# Shaping a nanobody against a ClpS domain protein

A lone tryptophan stands out in this binding site, on a strand just ahead of a helix that offers proline, valine, histidine and isoleucine. The target is the adaptor protein ClpS core domain-containing protein from *Emiliania huxleyi*, and the binder is a 118-residue nanobody. Every structure and binding outcome here is computed, and nothing has been measured.

Target sequence: MADAMPPRARAPTMDATSSARGELCSVLLMDDGFNMREYVARVLMMVCELSESEADRLMMQAHWEYSSVVGTWERPVAQHICDGLKQAGLHAAIQPESAIQTDSDEPS

Starting nanobody: QVQLVETGGGLVQAGGSLRLSCATSGFTFSRKLTGWYRQAPGKERELVASILGGGFILYADSVKGRFTISRDNAKNTISLEMNSLKPDDTAVYYCNISDLRSGRLSNWGQGTQVTVSS

Folding the sequences together gives this model.
Amino acid sequence: MADAMPPRARAPTMDATSSARGELCSVLLMDDGFNMREYVARVLMMVCELSESEADRLMMQAHWEYSSVVGTWERPVAQHICDGLKQAGLHAAIQPESAIQTDSDEPS
Amino acid sequence: QVQLVETGGGLVQAGGSLRLSCATSGFTFSRKLTGWYRQAPGKERELVASILGGGFILYADSVKGRFTISRDNAKNTISLEMNSLKPDDTAVYYCNISDLRSGRLSNWGQGTQVTVSS
Repeated sequence: MADAMPPRARAPTMDATSSARGELCSVLLMDDGFNMREYVARVLMMVCELSESEADRLMMQAHWEYSSVVGTWERPVAQHICDGLKQAGLHAAIQPESAIQTDSDEPS
Repeated sequence: QVQLVETGGGLVQAGGSLRLSCATSGFTFSRKLTGWYRQAPGKERELVASILGGGFILYADSVKGRFTISRDNAKNTISLEMNSLKPDDTAVYYCNISDLRSGRLSNWGQGTQVTVSS
């Protein structure tokens, strides 16, 4: 049993307690002035497998409201989708649910 | 319903290569996030590589350039080619398939041990 880096805490196993690691994150599409609207919608359809109408709605919401929530997933999934959008040239970010919901639930 | 079987683990010397395979049953990769995760003793499970249903791939920084993930839709398999292995790559490797509609990671295999010695 060789660890490359010292662990800080015991990692959870592959059972029901994985919910302690199941933090949900929203993927945000950010407004940008560089990409054509049709291209943005097409990327959303390809990366997130959204319908054309869903992709158009999210693209237009980002345009008018500066951002839109593409979806909410556990962090590894949200990160992958976000990175896929970035690789296609869109502005995207993730926003953890813990950063939105609370300022007092965080330990010290 | 979903069955995942990982194979290909083993003991290998540093600098060596291994190919992991994950056999899956009864579905398409559409609307699925599929990939490989690993967990060393006393550490948190971490992403190694994953593929979205549209074919977009993400690698952890620690394996980028050394590992290659692929999938074969006809055989319902997901593979991980691991080259230039380092002792730090020692871990149990897990295949995962998750439905994008659910928002949560689910459908884990039992894992396959990879041990890299110097």

Numbering runs sequentially along each chain rather than following an antibody scheme. All mutations are in the nanobody, whose binding loops are CDR1, CDR2 and CDR3.

## Trial 1: Arg104→Asp

Arg104 in CDR3 hydrogen-bonds to the backbone of target Gly22 and rests against Leu24 and Glu74. The aspartate variant is predicted to perform worse than the starting design. It has no reliable pose, plausibly because aspartate is too short for those contacts and brings a negative charge near Glu74.

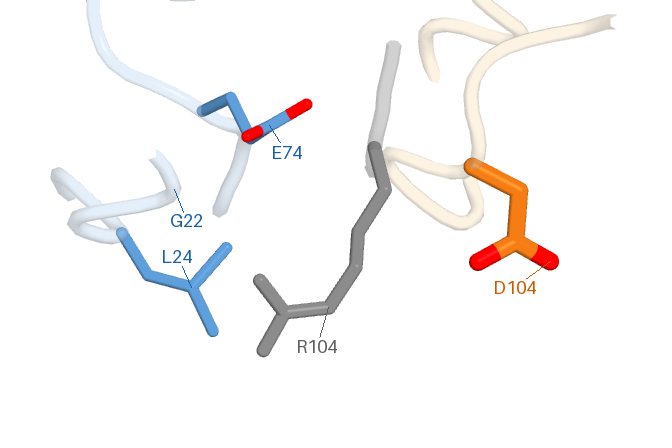
Arg104→Asp laid onto the earlier pose, with the old side chain gray, the new one orange and target Gly22, Leu24 and Glu74 blue. Each close-up shows one of several predicted models, with close polar atoms joined by dashes; the text goes by what most predictions agree on, which may be fewer bonds.

## Trial 2: Gly54→Ser

Gly54 in CDR2 makes a backbone hydrogen bond to target Glu49. For serine, the model expects binding to rise sharply, making this the best design so far.

That bond survives, but the pose shifts. Nanobody Glu44 gains a salt bridge to target Arg75, and nanobody Leu47 meets Val77 and His80. The binder loses the links from its Arg31 to Glu49 and its Leu33 to Val77. The benefit probably comes from this reseating.

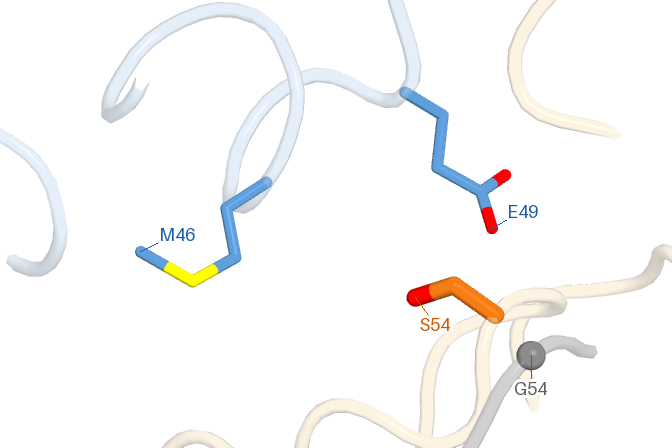
Gly54→Ser near target Met46 and Glu49, with the old binder laid onto the new pose.

## Trial 3: Leu105→Lys

Leu105 in CDR3 lies against target Glu74 and Val77, with its backbone hydrogen-bonded to Glu74. The modelled lysine variant binds far less tightly than the best design so far. Its placement is uncertain, but a charge beside the nonpolar Val77 may cost more than any attraction to Glu74 repays.

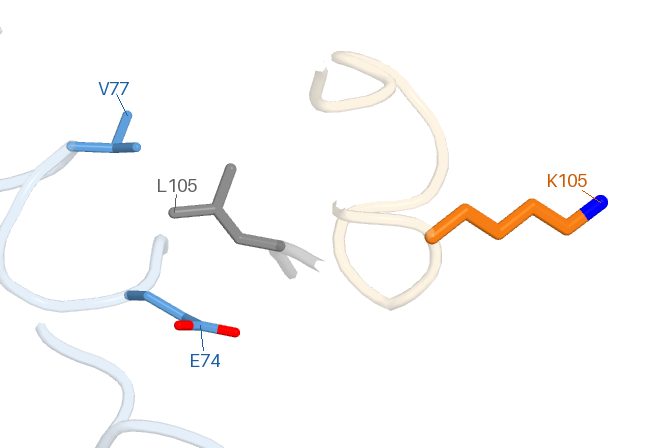
Leu105→Lys laid onto the earlier pose, beside target Glu74 and Val77.

## Trial 4: Gly53→Lys

Gly53 in CDR2 hydrogen-bonds to target Glu49 through its backbone. With lysine here, the binder's hold is expected to loosen. Lys53 only grazes Glu49 despite their opposite charges, so a long side chain may fit poorly in this turn.

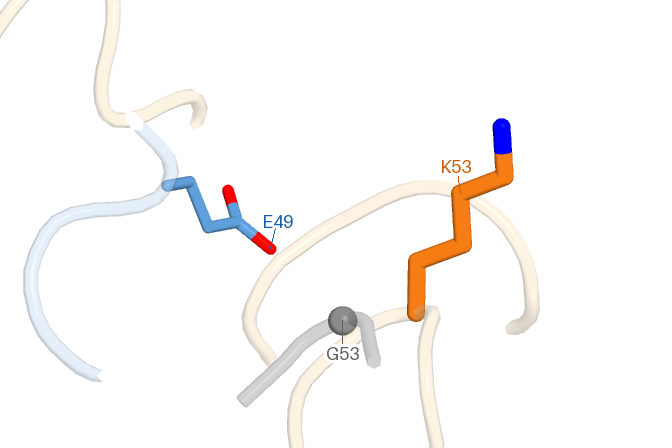
Gly53→Lys beside target Glu49.

## Trial 5: Gly103→Asn

Gly103 in CDR3 shares a backbone-to-backbone hydrogen bond with target Glu74. The asparagine variant is predicted to perform far worse than the best design so far. No dependable pose emerges. Glycine allows backbone angles that other residues find costly, and this pairing may need them, or may simply leave no room for a side chain.

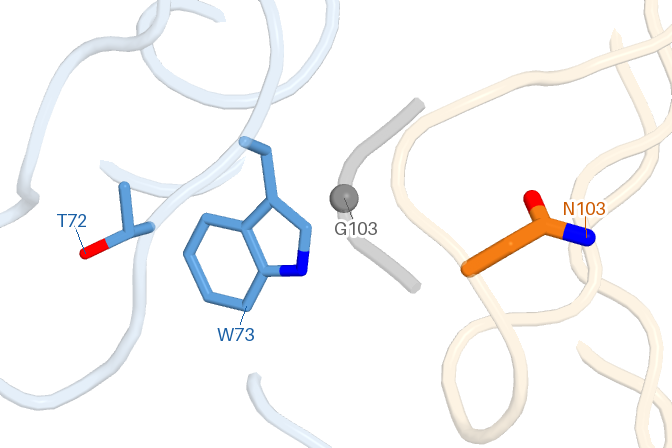
Gly103→Asn laid onto the earlier pose, near target Thr72 and Trp73.

## Trial 6: Phe56→Tyr

Phe56 in CDR2 sets its ring against Met46 and Val47 on a target helix. For tyrosine, the model expects binding to rise, and Tyr56 joins Ser54 in the best design so far.

The ring keeps both contacts, while nanobody Ser54 gains a hydrogen bond to the backbone of target Met46. The added hydroxyl has no evident partner, so it may help indirectly by adjusting how the loop sits.

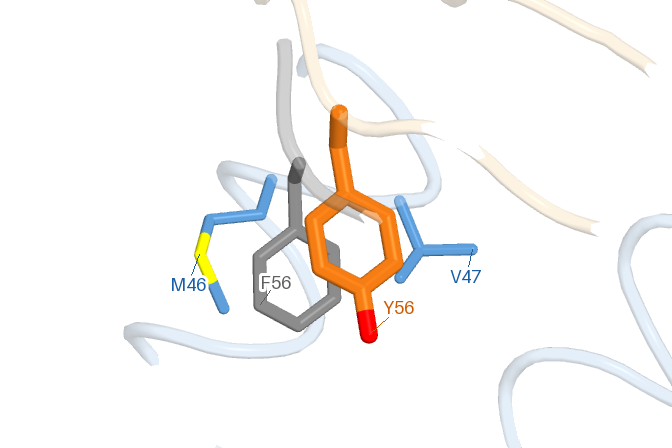
Phe56→Tyr beside target Met46 and Val47.

## Trial 7: Ser50→Arg

Ser50 in CDR2 touches target His80 and hydrogen-bonds to it. The modelled complex with arginine is far weaker than that of the best design so far. The variant cannot be placed with confidence, which suggests that a long, charged side chain crowds a close approach to the histidine.

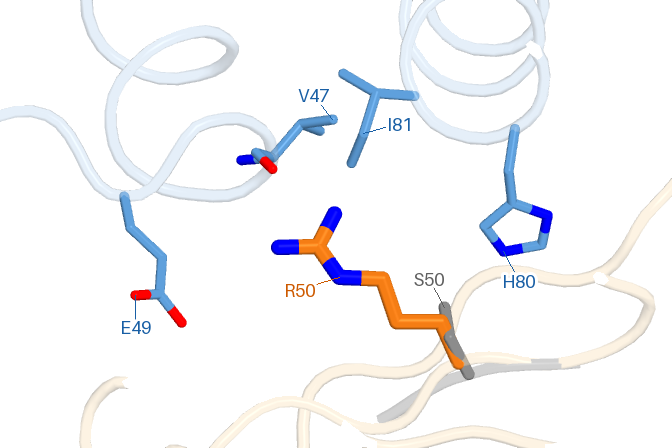
Ser50→Arg laid onto the earlier pose, among target Val47, Glu49, His80 and Ile81.

## Trial 8: Ser50→Ile

The same serine, partner to target His80, now becomes isoleucine. With this mutation, the predicted hold loosens greatly, and again the pose is unresolved. Isoleucine's side chain cannot hydrogen-bond, and like arginine it is bulkier than serine, so the position appears to need something small and polar.

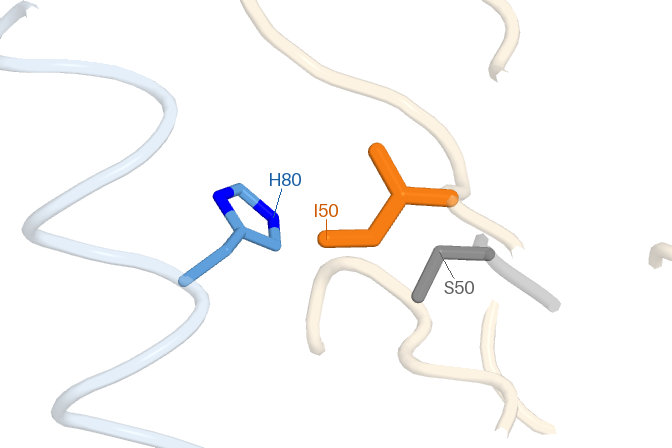
Ser50→Ile beside target His80.

## Trial 9: Gly103→Pro

Proline replaces the CDR3 glycine that pairs with the backbone of target Glu74. In the prediction, this variant fares far worse than the best design so far and finds no trustworthy pose. Proline restricts the backbone and lacks an amide hydrogen, either of which could upset the pairing.

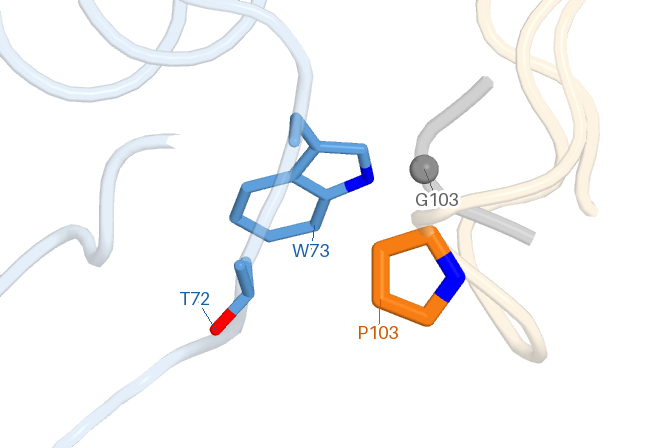
Gly103→Pro near target Thr72 and Trp73.

## Trial 10: Gly53→Leu

Gly53, whose backbone bonds to target Glu49, takes on a nonpolar side chain. For leucine, the model expects binding to fall. The Glu49 bond persists, but neighbouring Ser54 loses its hydrogen bond to target Met46. As with lysine, added bulk may disturb the turn.

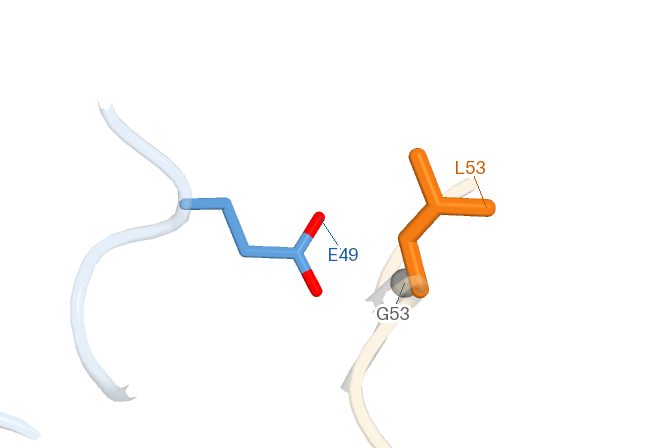
Gly53→Leu near target Glu49, with the old binder laid onto the new pose.

## Trial 11: Gly103→Asn

Asparagine again replaces the glycine paired with target Glu74, this time in a design carrying Tyr56. The computed complex is far weaker than that of the best design so far, and its geometry is uncertain. The change in CDR2 apparently does nothing to relieve the constraint on CDR3.

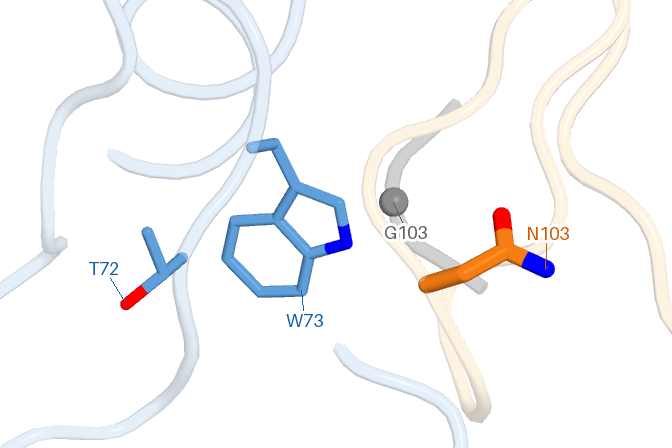
Gly103→Asn beside target Thr72 and Trp73.

## Trial 12: Ser54→Gly

Ser54, which now touches target Met46 and hydrogen-bonds to its backbone, reverts to glycine. With glycine back, the binder's hold is predicted to loosen greatly.

Gly54 bonds to target Glu49 through its backbone, and the pose shifts. Nanobody Arg31 and Leu33 recover their starting contacts, while framework residues Tyr37 and Leu47 leave target Val77, and Leu47 loses its bond to His80. This mirrors trial 2 and suggests that serine favors a pose that brings the framework against the helix.

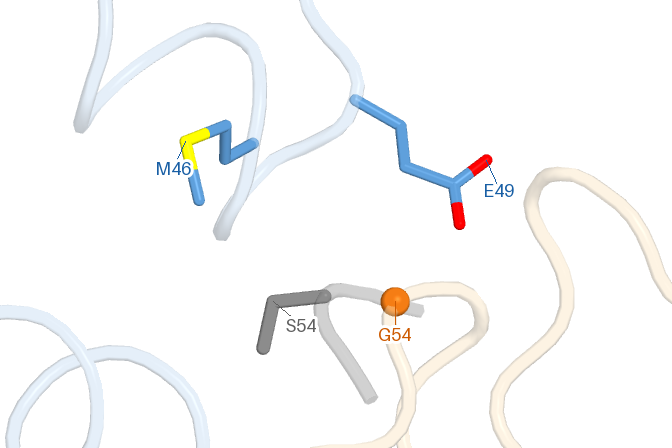
Ser54→Gly near target Met46 and Glu49, with the old binder laid onto the new pose.

## Trial 13: Ser98→Leu

Ser98 in CDR3 has no consistent contact with the target. The leucine variant is predicted to outperform the best design so far, so Leu98 is carried forward with Ser54 and Tyr56.

Leu98 nestles against target Trp73 and Val77, and covering these nonpolar side chains is the likely benefit. Elsewhere, nanobody Leu33 reaches Ile81, nanobody Leu52 trades Val47 for Glu49, and nanobody Leu58 gains a backbone bond to His80. Ser50 stops packing against that histidine, and Ser54 loses its Met46 bond, which therefore seems dispensable.

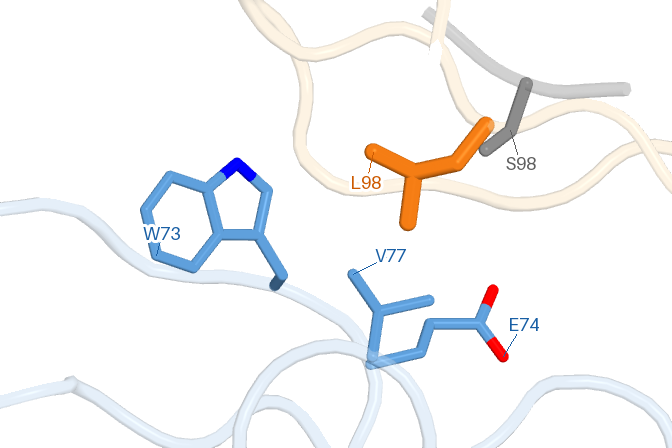
Ser98→Leu beside target Trp73, Glu74 and Val77.

## Trial 14: Leu100→Thr

Leu100 in CDR3 leans on target Glu49 and Trp73, and its backbone hydrogen-bonds to the tryptophan. For threonine, the model expects binding to fall steeply. Thr100 keeps no lasting contact, and amid other rearrangements nanobody Leu33 leaves target Ile81. Threonine is probably too short and polar to cover the tryptophan ring.

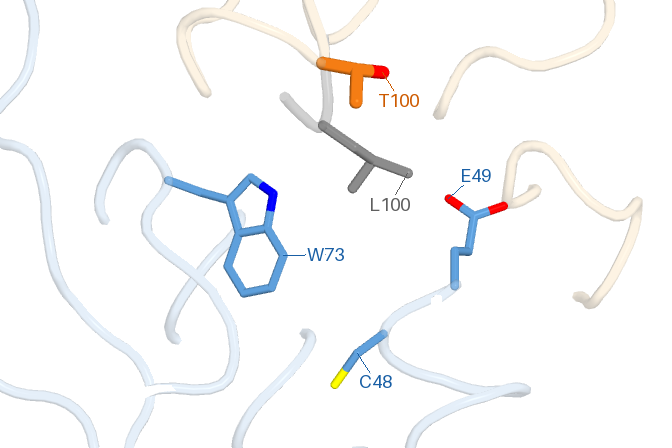
Leu100→Thr near target Cys48, Glu49 and Trp73.

## Trial 15: Ser54→Glu

In the current design, Ser54 makes a backbone hydrogen bond to target Glu49. The modelled glutamate variant binds far less tightly than the best design so far. Glu54 finds no stable partner, and across the interface nanobody Arg104 loses its salt bridge with target Glu74. Repulsion between Glu54 and Glu49 is a plausible trigger.

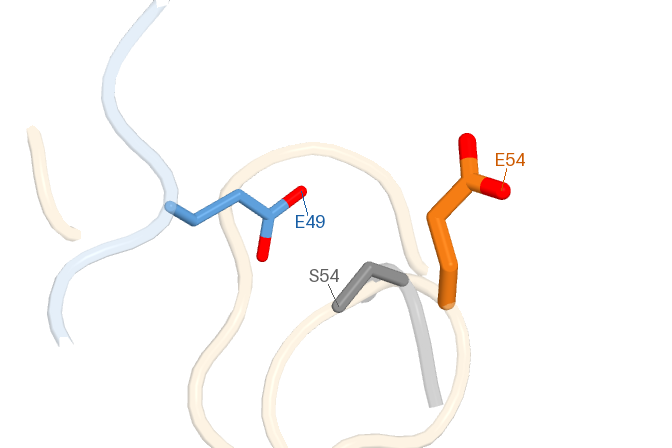
Ser54→Glu beside target Glu49.

## Trial 16: Arg104→Gln

Arg104 bonds to the backbone of target Gly22, lies along Leu24 and forms a salt bridge with Glu74. With glutamine in its place, the hold is expected to loosen greatly.

Gln104 makes no steady contact, the pose shifts, and nanobody Gly103 and Leu105 both lose their bonds to Glu74. Since neutral and acidic replacements both suffer, arginine's reach and positive charge probably anchor this stretch of CDR3.

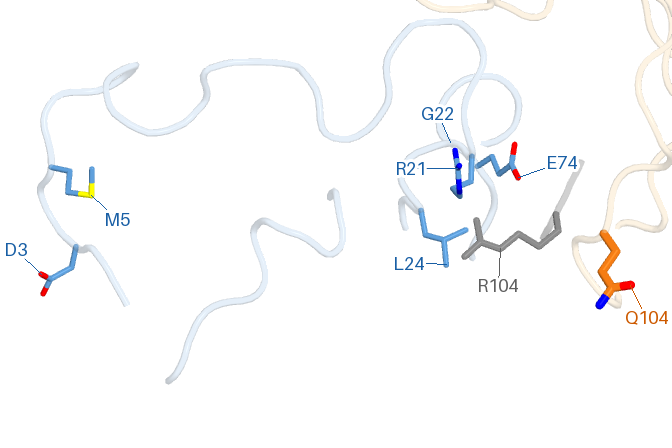
Arg104→Gln among target residues including Arg21, Gly22, Leu24 and Glu74.

## Trial 17: Gly53→Asn

Gly53, still bonded through its backbone to target Glu49, becomes asparagine. This variant is predicted to perform on par with the best design so far, and glycine stays.

Asn53 only brushes Glu49, much as lysine did, so that contact does not explain the differing outcomes. Asparagine often suits glycine-like turns, which may help, though each substitution here was made in a different design.

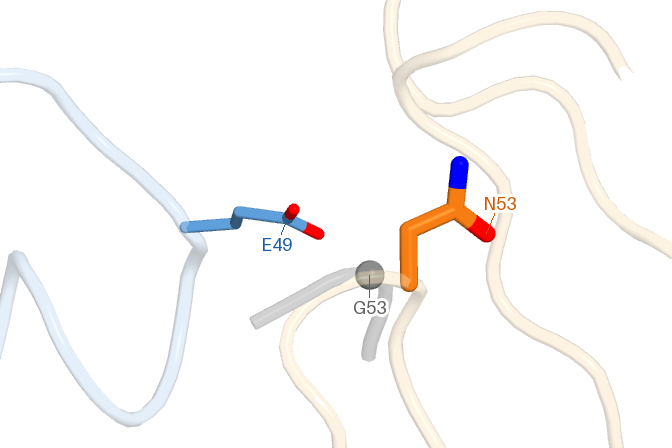
Gly53→Asn beside target Glu49.

## The final design

The overall best comes from trial 13 and carries Gly54→Ser, Phe56→Tyr and Ser98→Leu. It is predicted to bind far better than the start, with a confidently modelled interface.

Final sequence: QVQLVETGGGLVQAGGSLRLSCATSGFTFSRKLTGWYRQAPGKERELVASILGSGYILYADSVKGRFTISRDNAKNTISLEMNSLKPDDTAVYYCNILDLRSGRLSNWGQGTQVTVSS

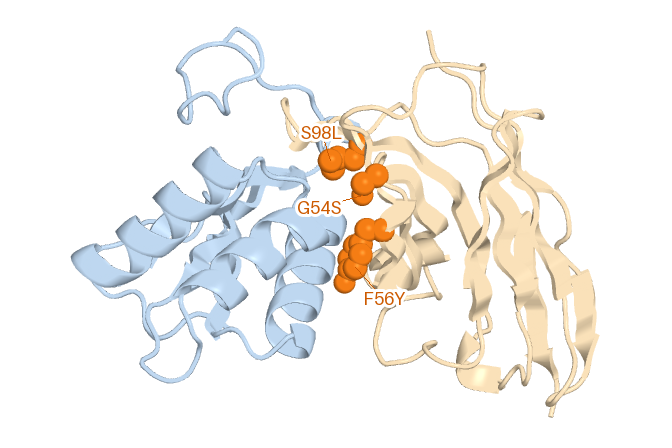
The whole final complex, with the target pale blue, the binder pale orange and the changed side chains of Ser54, Tyr56 and Leu98 as orange spheres.

## What this target wants

In CDR3, the predictions favor leucines at 98 and 100 to cover target Trp73, with Leu98 also reaching Val77. Around target Glu74, they favor glycine at 103, a long, positive arginine at 104 and a nonpolar leucine at 105.

In CDR2, they favor a small, polar serine at 50 for target His80, glycine or asparagine at 53, serine at 54 beside Glu49, and a tyrosine ring at 56 over Met46 and Val47. The preferred pose also uses the nanobody framework: Tyr37 and Leu47 rest on the helix around target Val77, while Asp61 and Lys64 hydrogen-bond to target Gln87.

The predictions argue against bulk at 50, lysine or leucine at 53, glycine or glutamate at 54, and asparagine or proline at 103. They also discourage shorter, neutral or acidic replacements for Arg104, and polar or charged substitutes for the leucines at 100 and 105.